An arginine on an exposed helix of UPF0102 protein DHW14_08220, from Bacillota, stood at the centre of this site, with a short strand and several loops beside it. Against it was set a helical minibinder of 76 residues.

Target sequence: MVRAGKGGAGPGCARRGGRRDRPRGRAAGLGRVGEEAAARYLVGVGYRVIERNYRCRAGEIDLIALDGEVLCFIEVKARRTGAYGGGLEAVEGRKRARLRRAASWYLGRFGDRLPPCRCDVAEVWLDPEGRPERVTLVRNAF

Starting binder: MRELFNLMDRFDELSEKLENGEISKEEFIREVEKLIKKVEKLIKKYENSPVKEFAYQNLQTLRRAQKKAIEEVEAQ

This is the structural model for those sequences.
Amino acid sequence: MVRAGKGGAGPGCARRGGRRDRPRGRAAGLGRVGEEAAARYLVGVGYRVIERNYRCRAGEIDLIALDGEVLCFIEVKARRTGAYGGGLEAVEGRKRARLRRAASWYLGRFGDRLPPCRCDVAEVWLDPEGRPERVTLVRNAF
Amino acid sequence: MRELFNLMDRFDELSEKLENGEISKEEFIREVEKLIKKVEKLIKKYENSPVKEFAYQNLQTLRRAQKKAIEEVEAQ
Repeated sequence: MVRAGKGGAGPGCARRGGRRDRPRGRAAGLGRVGEEAAARYLVGVGYRVIERNYRCRAGEIDLIALDGEVLCFIEVKARRTGAYGGGLEAVEGRKRARLRRAASWYLGRFGDRLPPCRCDVAEVWLDPEGRPERVTLVRNAF
Repeated sequence: MRELFNLMDRFDELSEKLENGEISKEEFIREVEKLIKKVEKLIKKYENSPVKEFAYQNLQTLRRAQKKAIEEVEAQ
């Protein structure tokens, strides 16, 4: 009777998941450019940007700004004009959940005297060279 | 505020499931009704807080989505 070795390992074959066509620098550049364009637009329309890339253990927020007395938690969406962006954009819902968790952590600094607040979306459209063409702001987006 | 945000995360999940066909419009309507009732209780809890208006805006978002789904079911 042959004793089959137990496959102790799940020696995962993670090679299938290799990401060969997505250089990290390109993705990082698009995100940072989009966030910088959004911040500039917000200042231009009268917001005061007070935090960029806020991170805590619970999540992250792209921009935190004041619209008058209203504390705004802002999600930045960067899109390429003319590009078909399949899988990357499918994770946007998880980004909102992370934003809401981070907003809860941020609001803890006010104790029981919470300011008026809301969640906005800034959409940044980039041309094929990665330059911002326009920004649209959706107030009370979520 | 954590409670309100958890409810809106659940709403986002339900909306995605409806768009993907994972739940029916009838199930969406019932689940959103549960969320509406919970946000209404939070609004009472926050009666004297500046976040009451934010909670009310989220309540209107839930109500609009539910109304749209109800109207689509009734138009079938």

The structures and effects on binding described here were all computed, and none was measured.

That arginine was R100. The binder's first helix lay across it, while the third helix and the loop before it met the target from L114 to C119. Every substitution below was in the binder, and each design was compared with the current lead, initially the starting sequence.

Design 1 was R2I+F5W+M8Y+V51L. R2 had grazed the target's S104, F5 had rested on R100, A103 and S104, M8 on R100, and V51 on L114. Predicted binding was reduced, and the binder could not be placed with confidence. Larger side chains at 5 and 8 may have crowded the target helix.

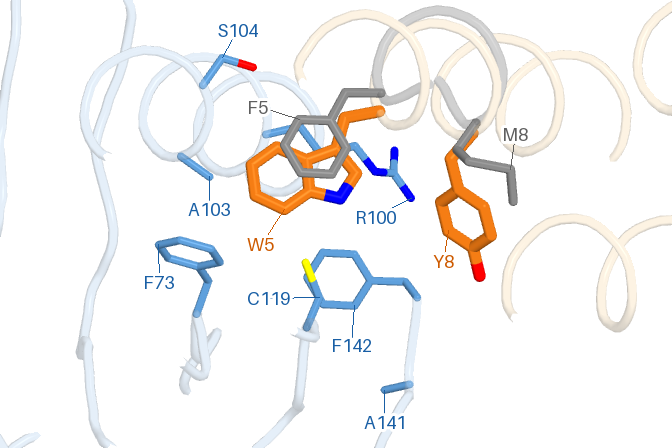
F5W and M8Y overlaid on the earlier pose near target R100, A103 and S104, with old side chains gray, new ones orange and target residues blue. In every panel, a dashed line is a polar contact in that particular model; the text counts only contacts that most of the models share.

Design 2, M1Q+R2Y+D12A+V51W, altered the binder's contacts with target L107 (from M1), S104 (R2) and L114 (V51), along with D12's salt bridge to R100. The set was predicted to be harmful and gave no reliable pose. Alanine cannot pair with arginine, and tryptophan may have been too bulky for the valine's place.

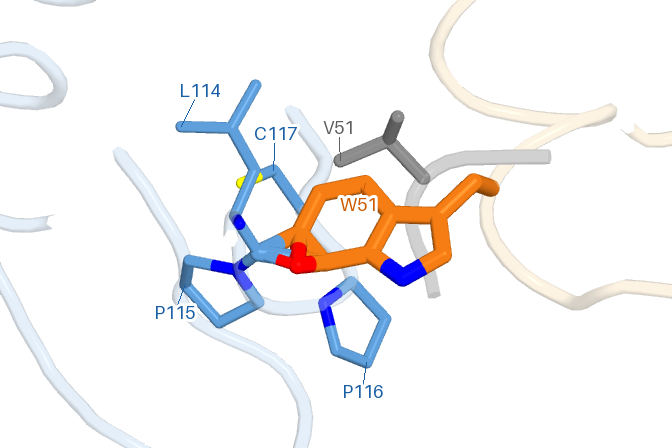
V51W beside target L114, P115, P116 and C117.

In design 3, R2Q+D9S+D12M+F54Y, the residues replaced were R2 near target S104, both aspartates paired with R100, and F54, which lay along C117, R118 and C119. The predicted effect was negative, with the binder's position uncertain. Leaving R100 without either acidic partner was a plausible cause.

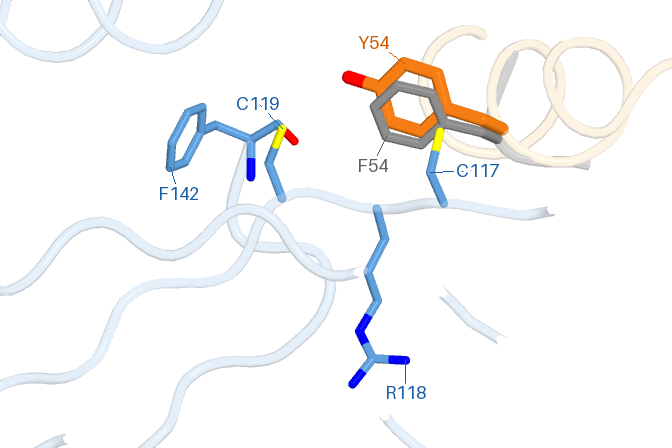
F54Y overlaid on the earlier pose, by target C117, R118, C119 and F142.

Design 4 combined F5Y+M8A+V51A+F54V. The binder's F5 and M8 had leaned on the target helix at R100, V51 on L114, and F54 on the strand. This was predicted to be damaging, and no convincing complex emerged. The smaller side chains probably buried too little nonpolar surface.

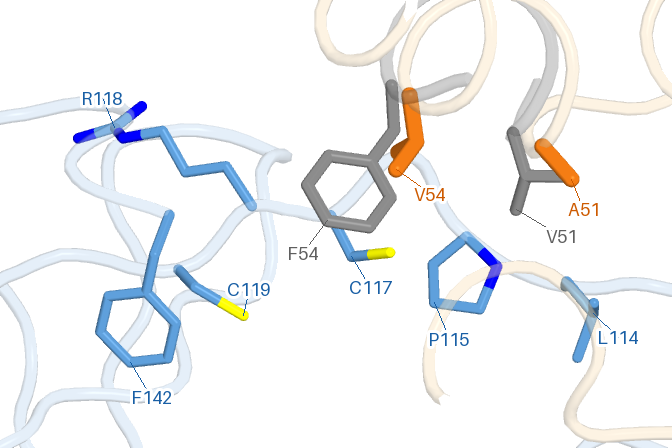
F54V and V51A overlaid on the earlier pose, facing target L114 and C117 to C119.

Design 5, M1A+D9E+D12E+P50D, lengthened both acids that bridged to target R100 and replaced the residues touching L107 (M1) and P116 (P50). Predicted binding was reduced, with no dependable placement. Keeping the negative charges was therefore not enough here, whether because their reach changed or because nonpolar contacts were given up.

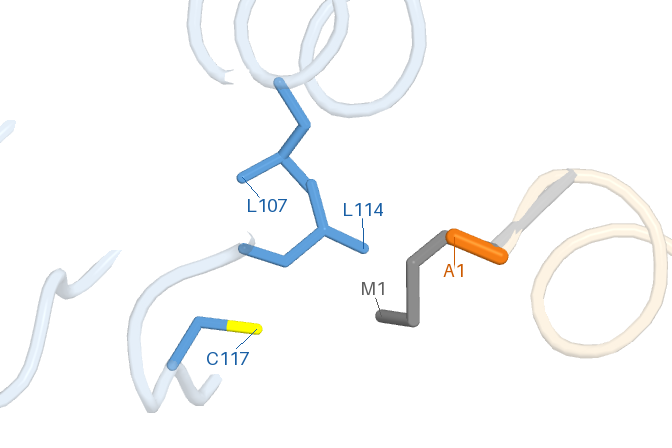
M1A overlaid on the earlier pose, near target L107, L114 and C117.

M1N+D9K+P50E+V51E made up design 6. D9 had touched the target's A97 and paired with R100, while M1, P50 and V51 had met L107, P116 and L114 respectively. The combination was predicted to be harmful and left the pose unresolved. Lysine could have repelled R100, and polar side chains would poorly suit leucine and proline partners.

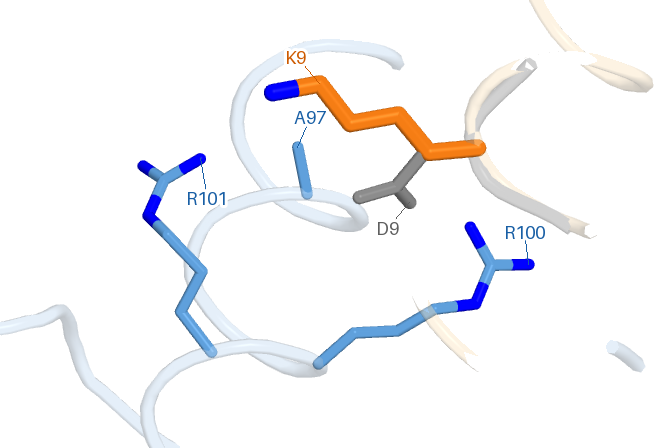
D9K overlaid on the earlier pose, by target A97, R100 and R101.

Design 7, P50E+V51E+F54L+Q57E, changed the binder's other contact patch, where P50, V51 and F54 covered target L114 to C119 and Q57 brushed N140. Its predicted effect was negative, again without a trustworthy pose. Burying carboxylates against a largely nonpolar surface was probably costly.

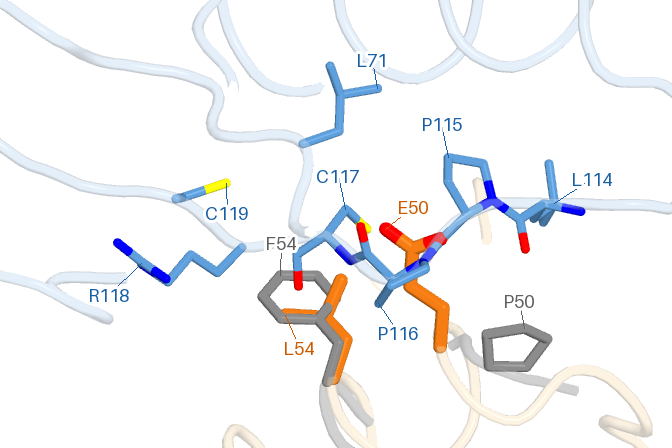
F54L and P50E overlaid on the earlier pose, along target L114 to C119.

Design 8 was M8L+D12K+F54Y+N58E. M8 and D12 had engaged the target's R100, F54 the strand, and N58, faintly, F142. Together the substitutions were predicted to be damaging, and the binder found no clear seat. Reversing the charge next to R100 was the likeliest problem, though it was not tested separately.

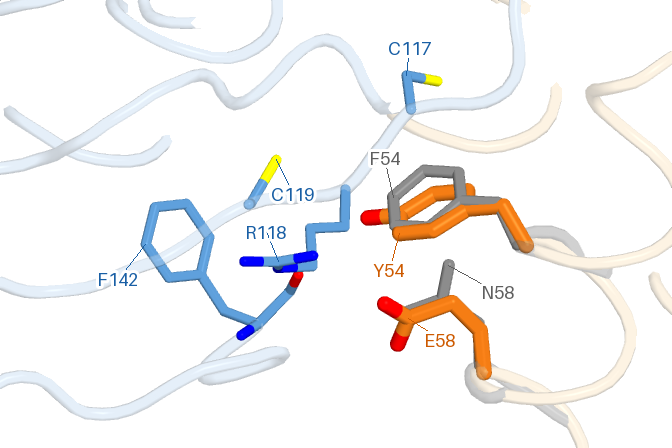
F54Y and N58E overlaid on the earlier pose, near target C117 to C119 and F142.

Design 9 made F54Y alone, adding a hydroxyl to the ring that lay on target C117, R118 and C119. Predicted binding was greatly improved, and this became the current lead. The tyrosine kept C117 and R118, exchanged C119 for F142, and formed a hydrogen bond to the F142 backbone. It apparently added a polar anchor while preserving aromatic packing. In designs 3 and 8, the accompanying substitutions, which in both cases removed D12, had evidently masked this benefit.

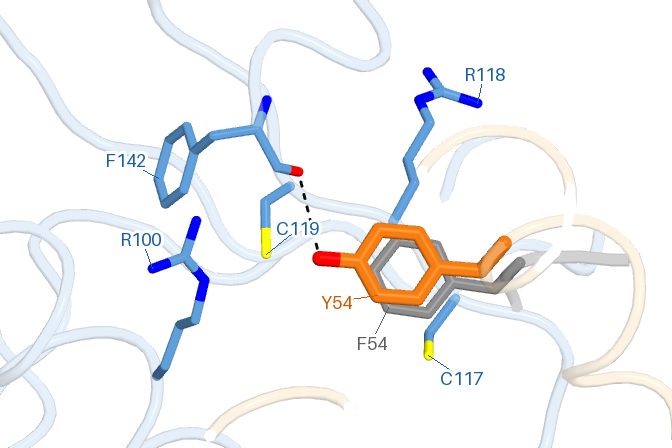
F54Y among target R100, C117, R118, C119 and F142.

Design 10 added M1E+E19R+P50A+Q57R to that lead. M1 had rested on target L107 and L114, P50 on P116, and Q57 lightly on N140, while E19 had no lasting partner. The predicted effect was strongly negative, and confidence in the pose was lost. A glutamate between leucines and an extra arginine facing a basic site were both plausible liabilities.

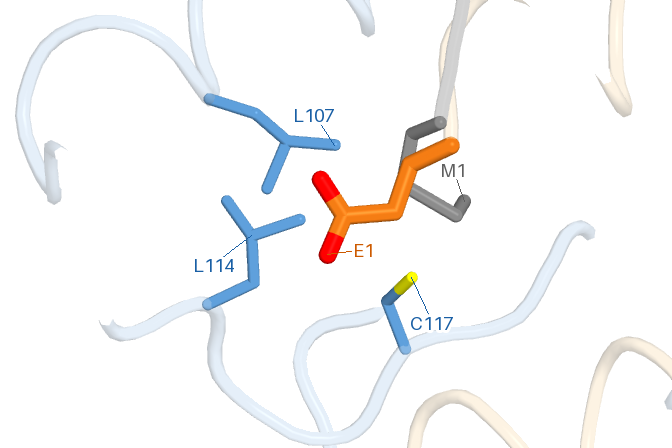
M1E overlaid on the earlier pose, beside target L107, L114 and C117.

Design 11, D12N+E16W+E19Q+V51A, replaced the salt-bridging D12, an E16 that skimmed target A90, the unengaged E19, and V51 against L114. It was predicted to be very harmful, with no settled pose. Asparagine has aspartate's shape without its charge, suggesting that the charge mattered, although two other acids and some packing went with it.

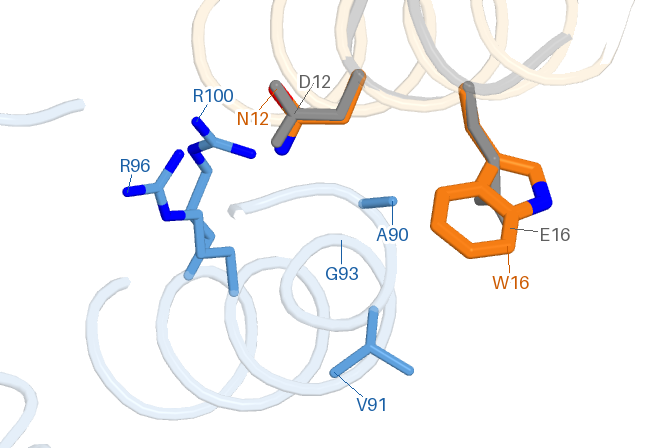
D12N and E16W overlaid on the earlier pose, near target A90, G93, R96 and R100.

Design 12 was F5N+D12M+Y54F+Q57F. F5 and D12 had held the target helix around R100, Y54 the strand and F142, and Q57 had just reached N140. Predicted binding was sharply reduced. The binder moved to a different pose, with N5 hydrogen-bonded to target E51, Y106 and R109, M12 on G108 and R109, F54 on I50, L66, L71 and F110, and F57 on F110 and P115. Having lost its anchors, it seemed to settle for another hydrophobic patch.

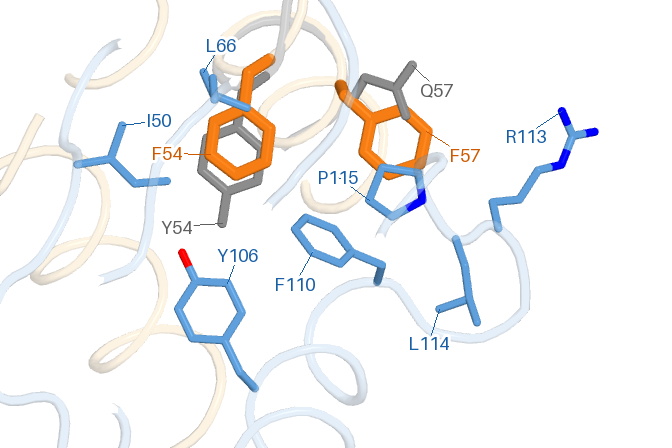
Y54F and Q57F near target I50, L66, F110 and P115, with the old binder overlaid on this design's pose.

Design 13 paired D9G+N58Q, where D9 had touched target A97 and bridged to R100, and N58 had only grazed F142. The pair was predicted to be helpful and was carried forward. G9 made little contact, but the longer Q58 hydrogen-bonded to R100. The binder's D12 gained packing on G93 and R96 and its E16 a hydrogen bond to the G93 backbone, while Y54 lost its hold on F142. Removing the side chain at 9 may have let the helices sit closer, though neither substitution could be credited alone. The D9 salt bridge was dispensable in this setting.

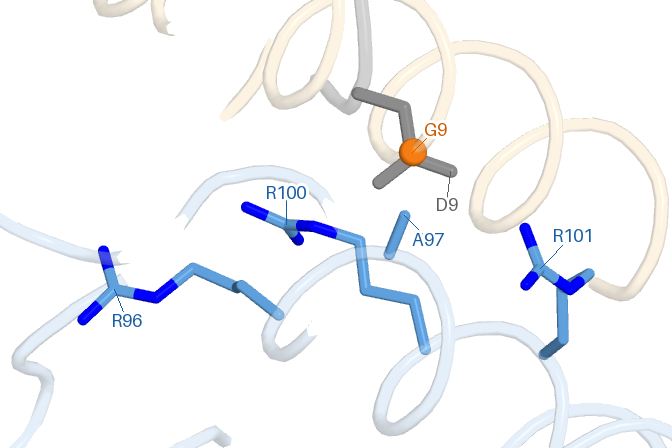
D9G opposite target R96, A97, R100 and R101.

Design 14 introduced S15G+K17M+I43V+Q57N. Of the old residues, only Q57 regularly reached the target, brushing N140. The set was predicted to be advantageous and became the current lead. G15 now skimmed target V91 and M17 skimmed R94, N57 stayed in light contact with N140, V43 made no stable contact, and E16 lost its packing on G93. These small shifts did not explain the gain, though removing a lysine near R94 might have eased repulsion.

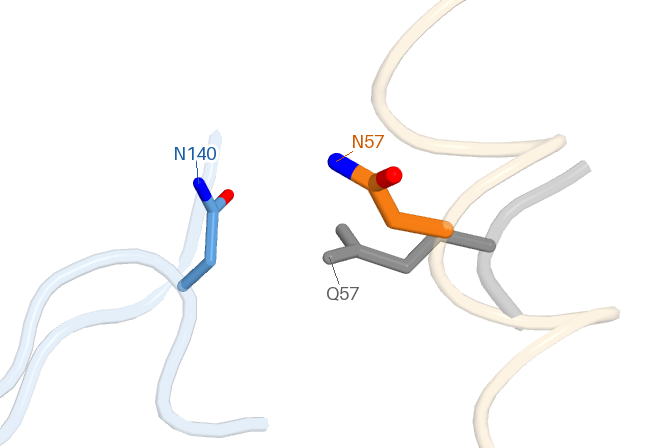
Q57N next to target N140.

Design 15, R2H+F5Y, changed the arginine grazing target S104 and the phenylalanine seated on R100, A103, S104 and L107. It was predicted to be severely damaging. Yet H2 hydrogen-bonded to S104 and Y5 kept the same neighbours, so the contacts offered no clear explanation. A hydroxyl buried without a partner was one possibility, but the histidine could also have been responsible.

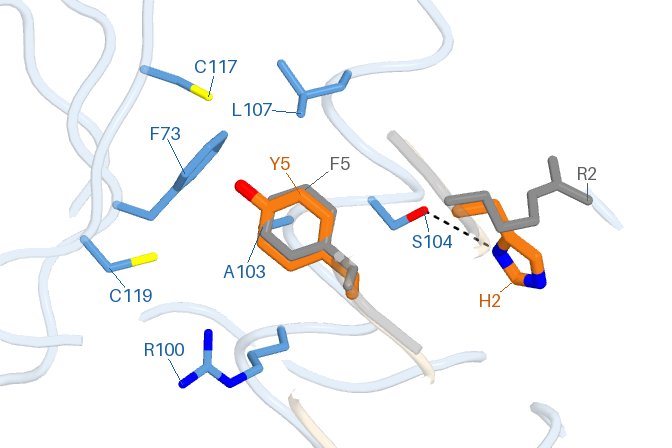
F5Y and R2H near target R100, A103, S104 and L107.

Design 16 was F5K+E16F+P50R+Y54H. F5 sat on the target helix, and E16 by now bonded to the backbone of G93 and R94 and formed a salt bridge with R94. P50 covered L114 to P116, and Y54 lay on the strand while hydrogen-bonding to R100. Predicted binding was much reduced, and no credible pose remained. Adding positive charge and removing an acid probably suited this arginine-rich face badly.

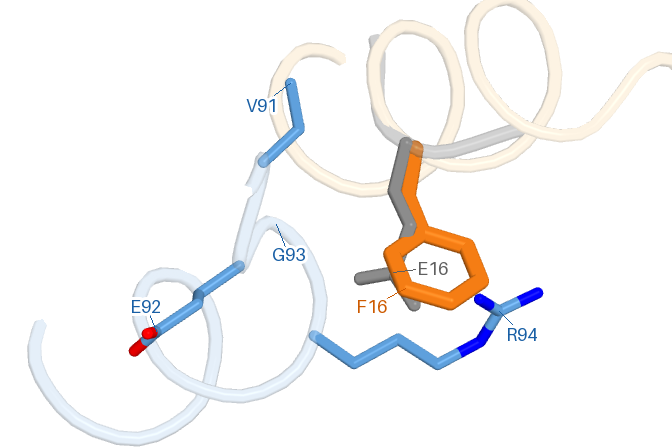
E16F overlaid on the earlier pose, by target V91, E92, G93 and R94.

Design 17, F5L+D12L, put leucine in place of both the ring on the target helix and the aspartate that touched G93 and R96 and paired with R100. The predicted effect was strongly negative, with the placement in doubt. Leucine could presumably supply neither the ring's broad surface nor the acid's charge.

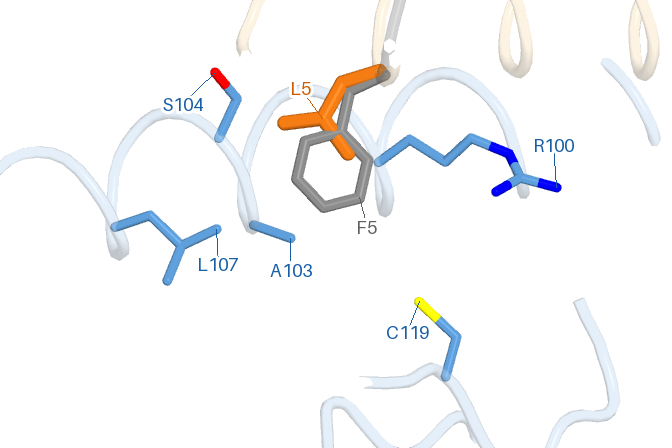
F5L overlaid on the earlier pose, near target R100, A103, S104 and L107.

Design 18, L4F+L18A+K52Y+A55V, changed only residues without persistent target contacts. Predicted binding was improved, and these substitutions were kept. The new side chains did not engage the target either, but E16 regained its packing on target G93, and Y54 recovered its packing and backbone hydrogen bond with F142 while leaving C119. The effect was presumably indirect, perhaps through repacking of the binder's own helices.

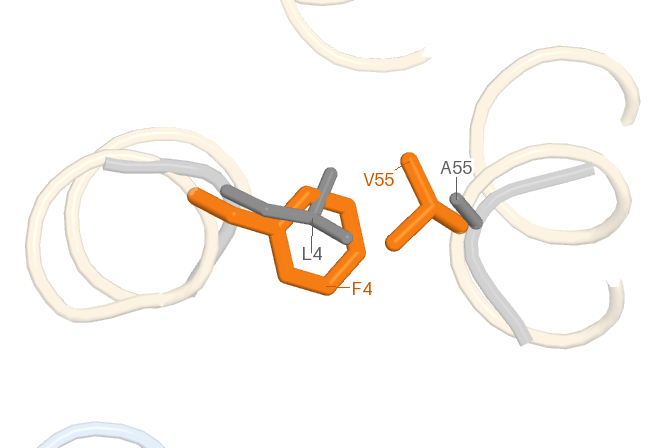
L4F and A55V in the binder, with no target residue close enough to be drawn.

Design 18 was the best overall, with a confidently modelled interface and predicted binding greatly improved over the start. It carried L4F+D9G+S15G+K17M+L18A+I43V+K52Y+F54Y+A55V+Q57N+N58Q.

Final binder: MREFFNLMGRFDELGEMAENGEISKEEFIREVEKLIKKVEKLVKKYENSPVYEYVYNQLQTLRRAQKKAIEEVEAQ

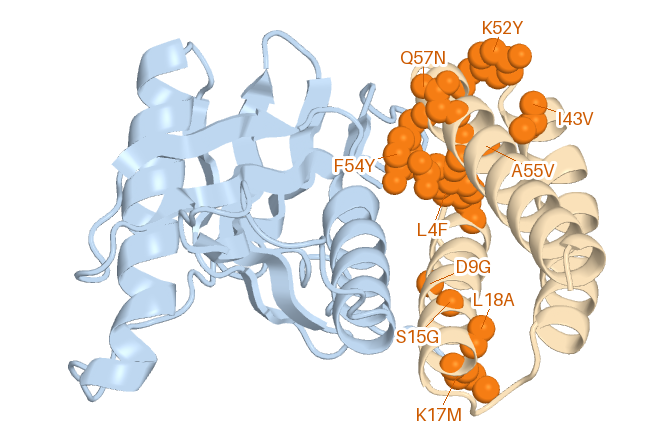
The final complex, target pale blue and binder pale orange, with side chains that differ from the start shown as orange spheres.

The predictions favored a binder that surrounded the target's R100, with aspartate at 12 for the salt bridge, F5 and M8 for packing, and Y54 and Q58 for hydrogen bonds. Tyrosine at 54 was the only substitution shown to help on its own, its ring suiting C117 and R118 and its hydroxyl most likely supplying the bond to the F142 backbone. Further acids met the neighbouring arginines, with the binder's E13 paired with R101 and its E16 and E22 with R94, while glycine served at 9. Nonpolar M1, P50 and V51 covered target L107, P116 and L114.

The predictions argued against positive charge facing those arginines, acids on the leucine and proline patch, and replacement of F5 or D12. Every design that changed either residue fared worse, though always with other substitutions present, so these cautions were less firmly established than the preference for tyrosine at 54.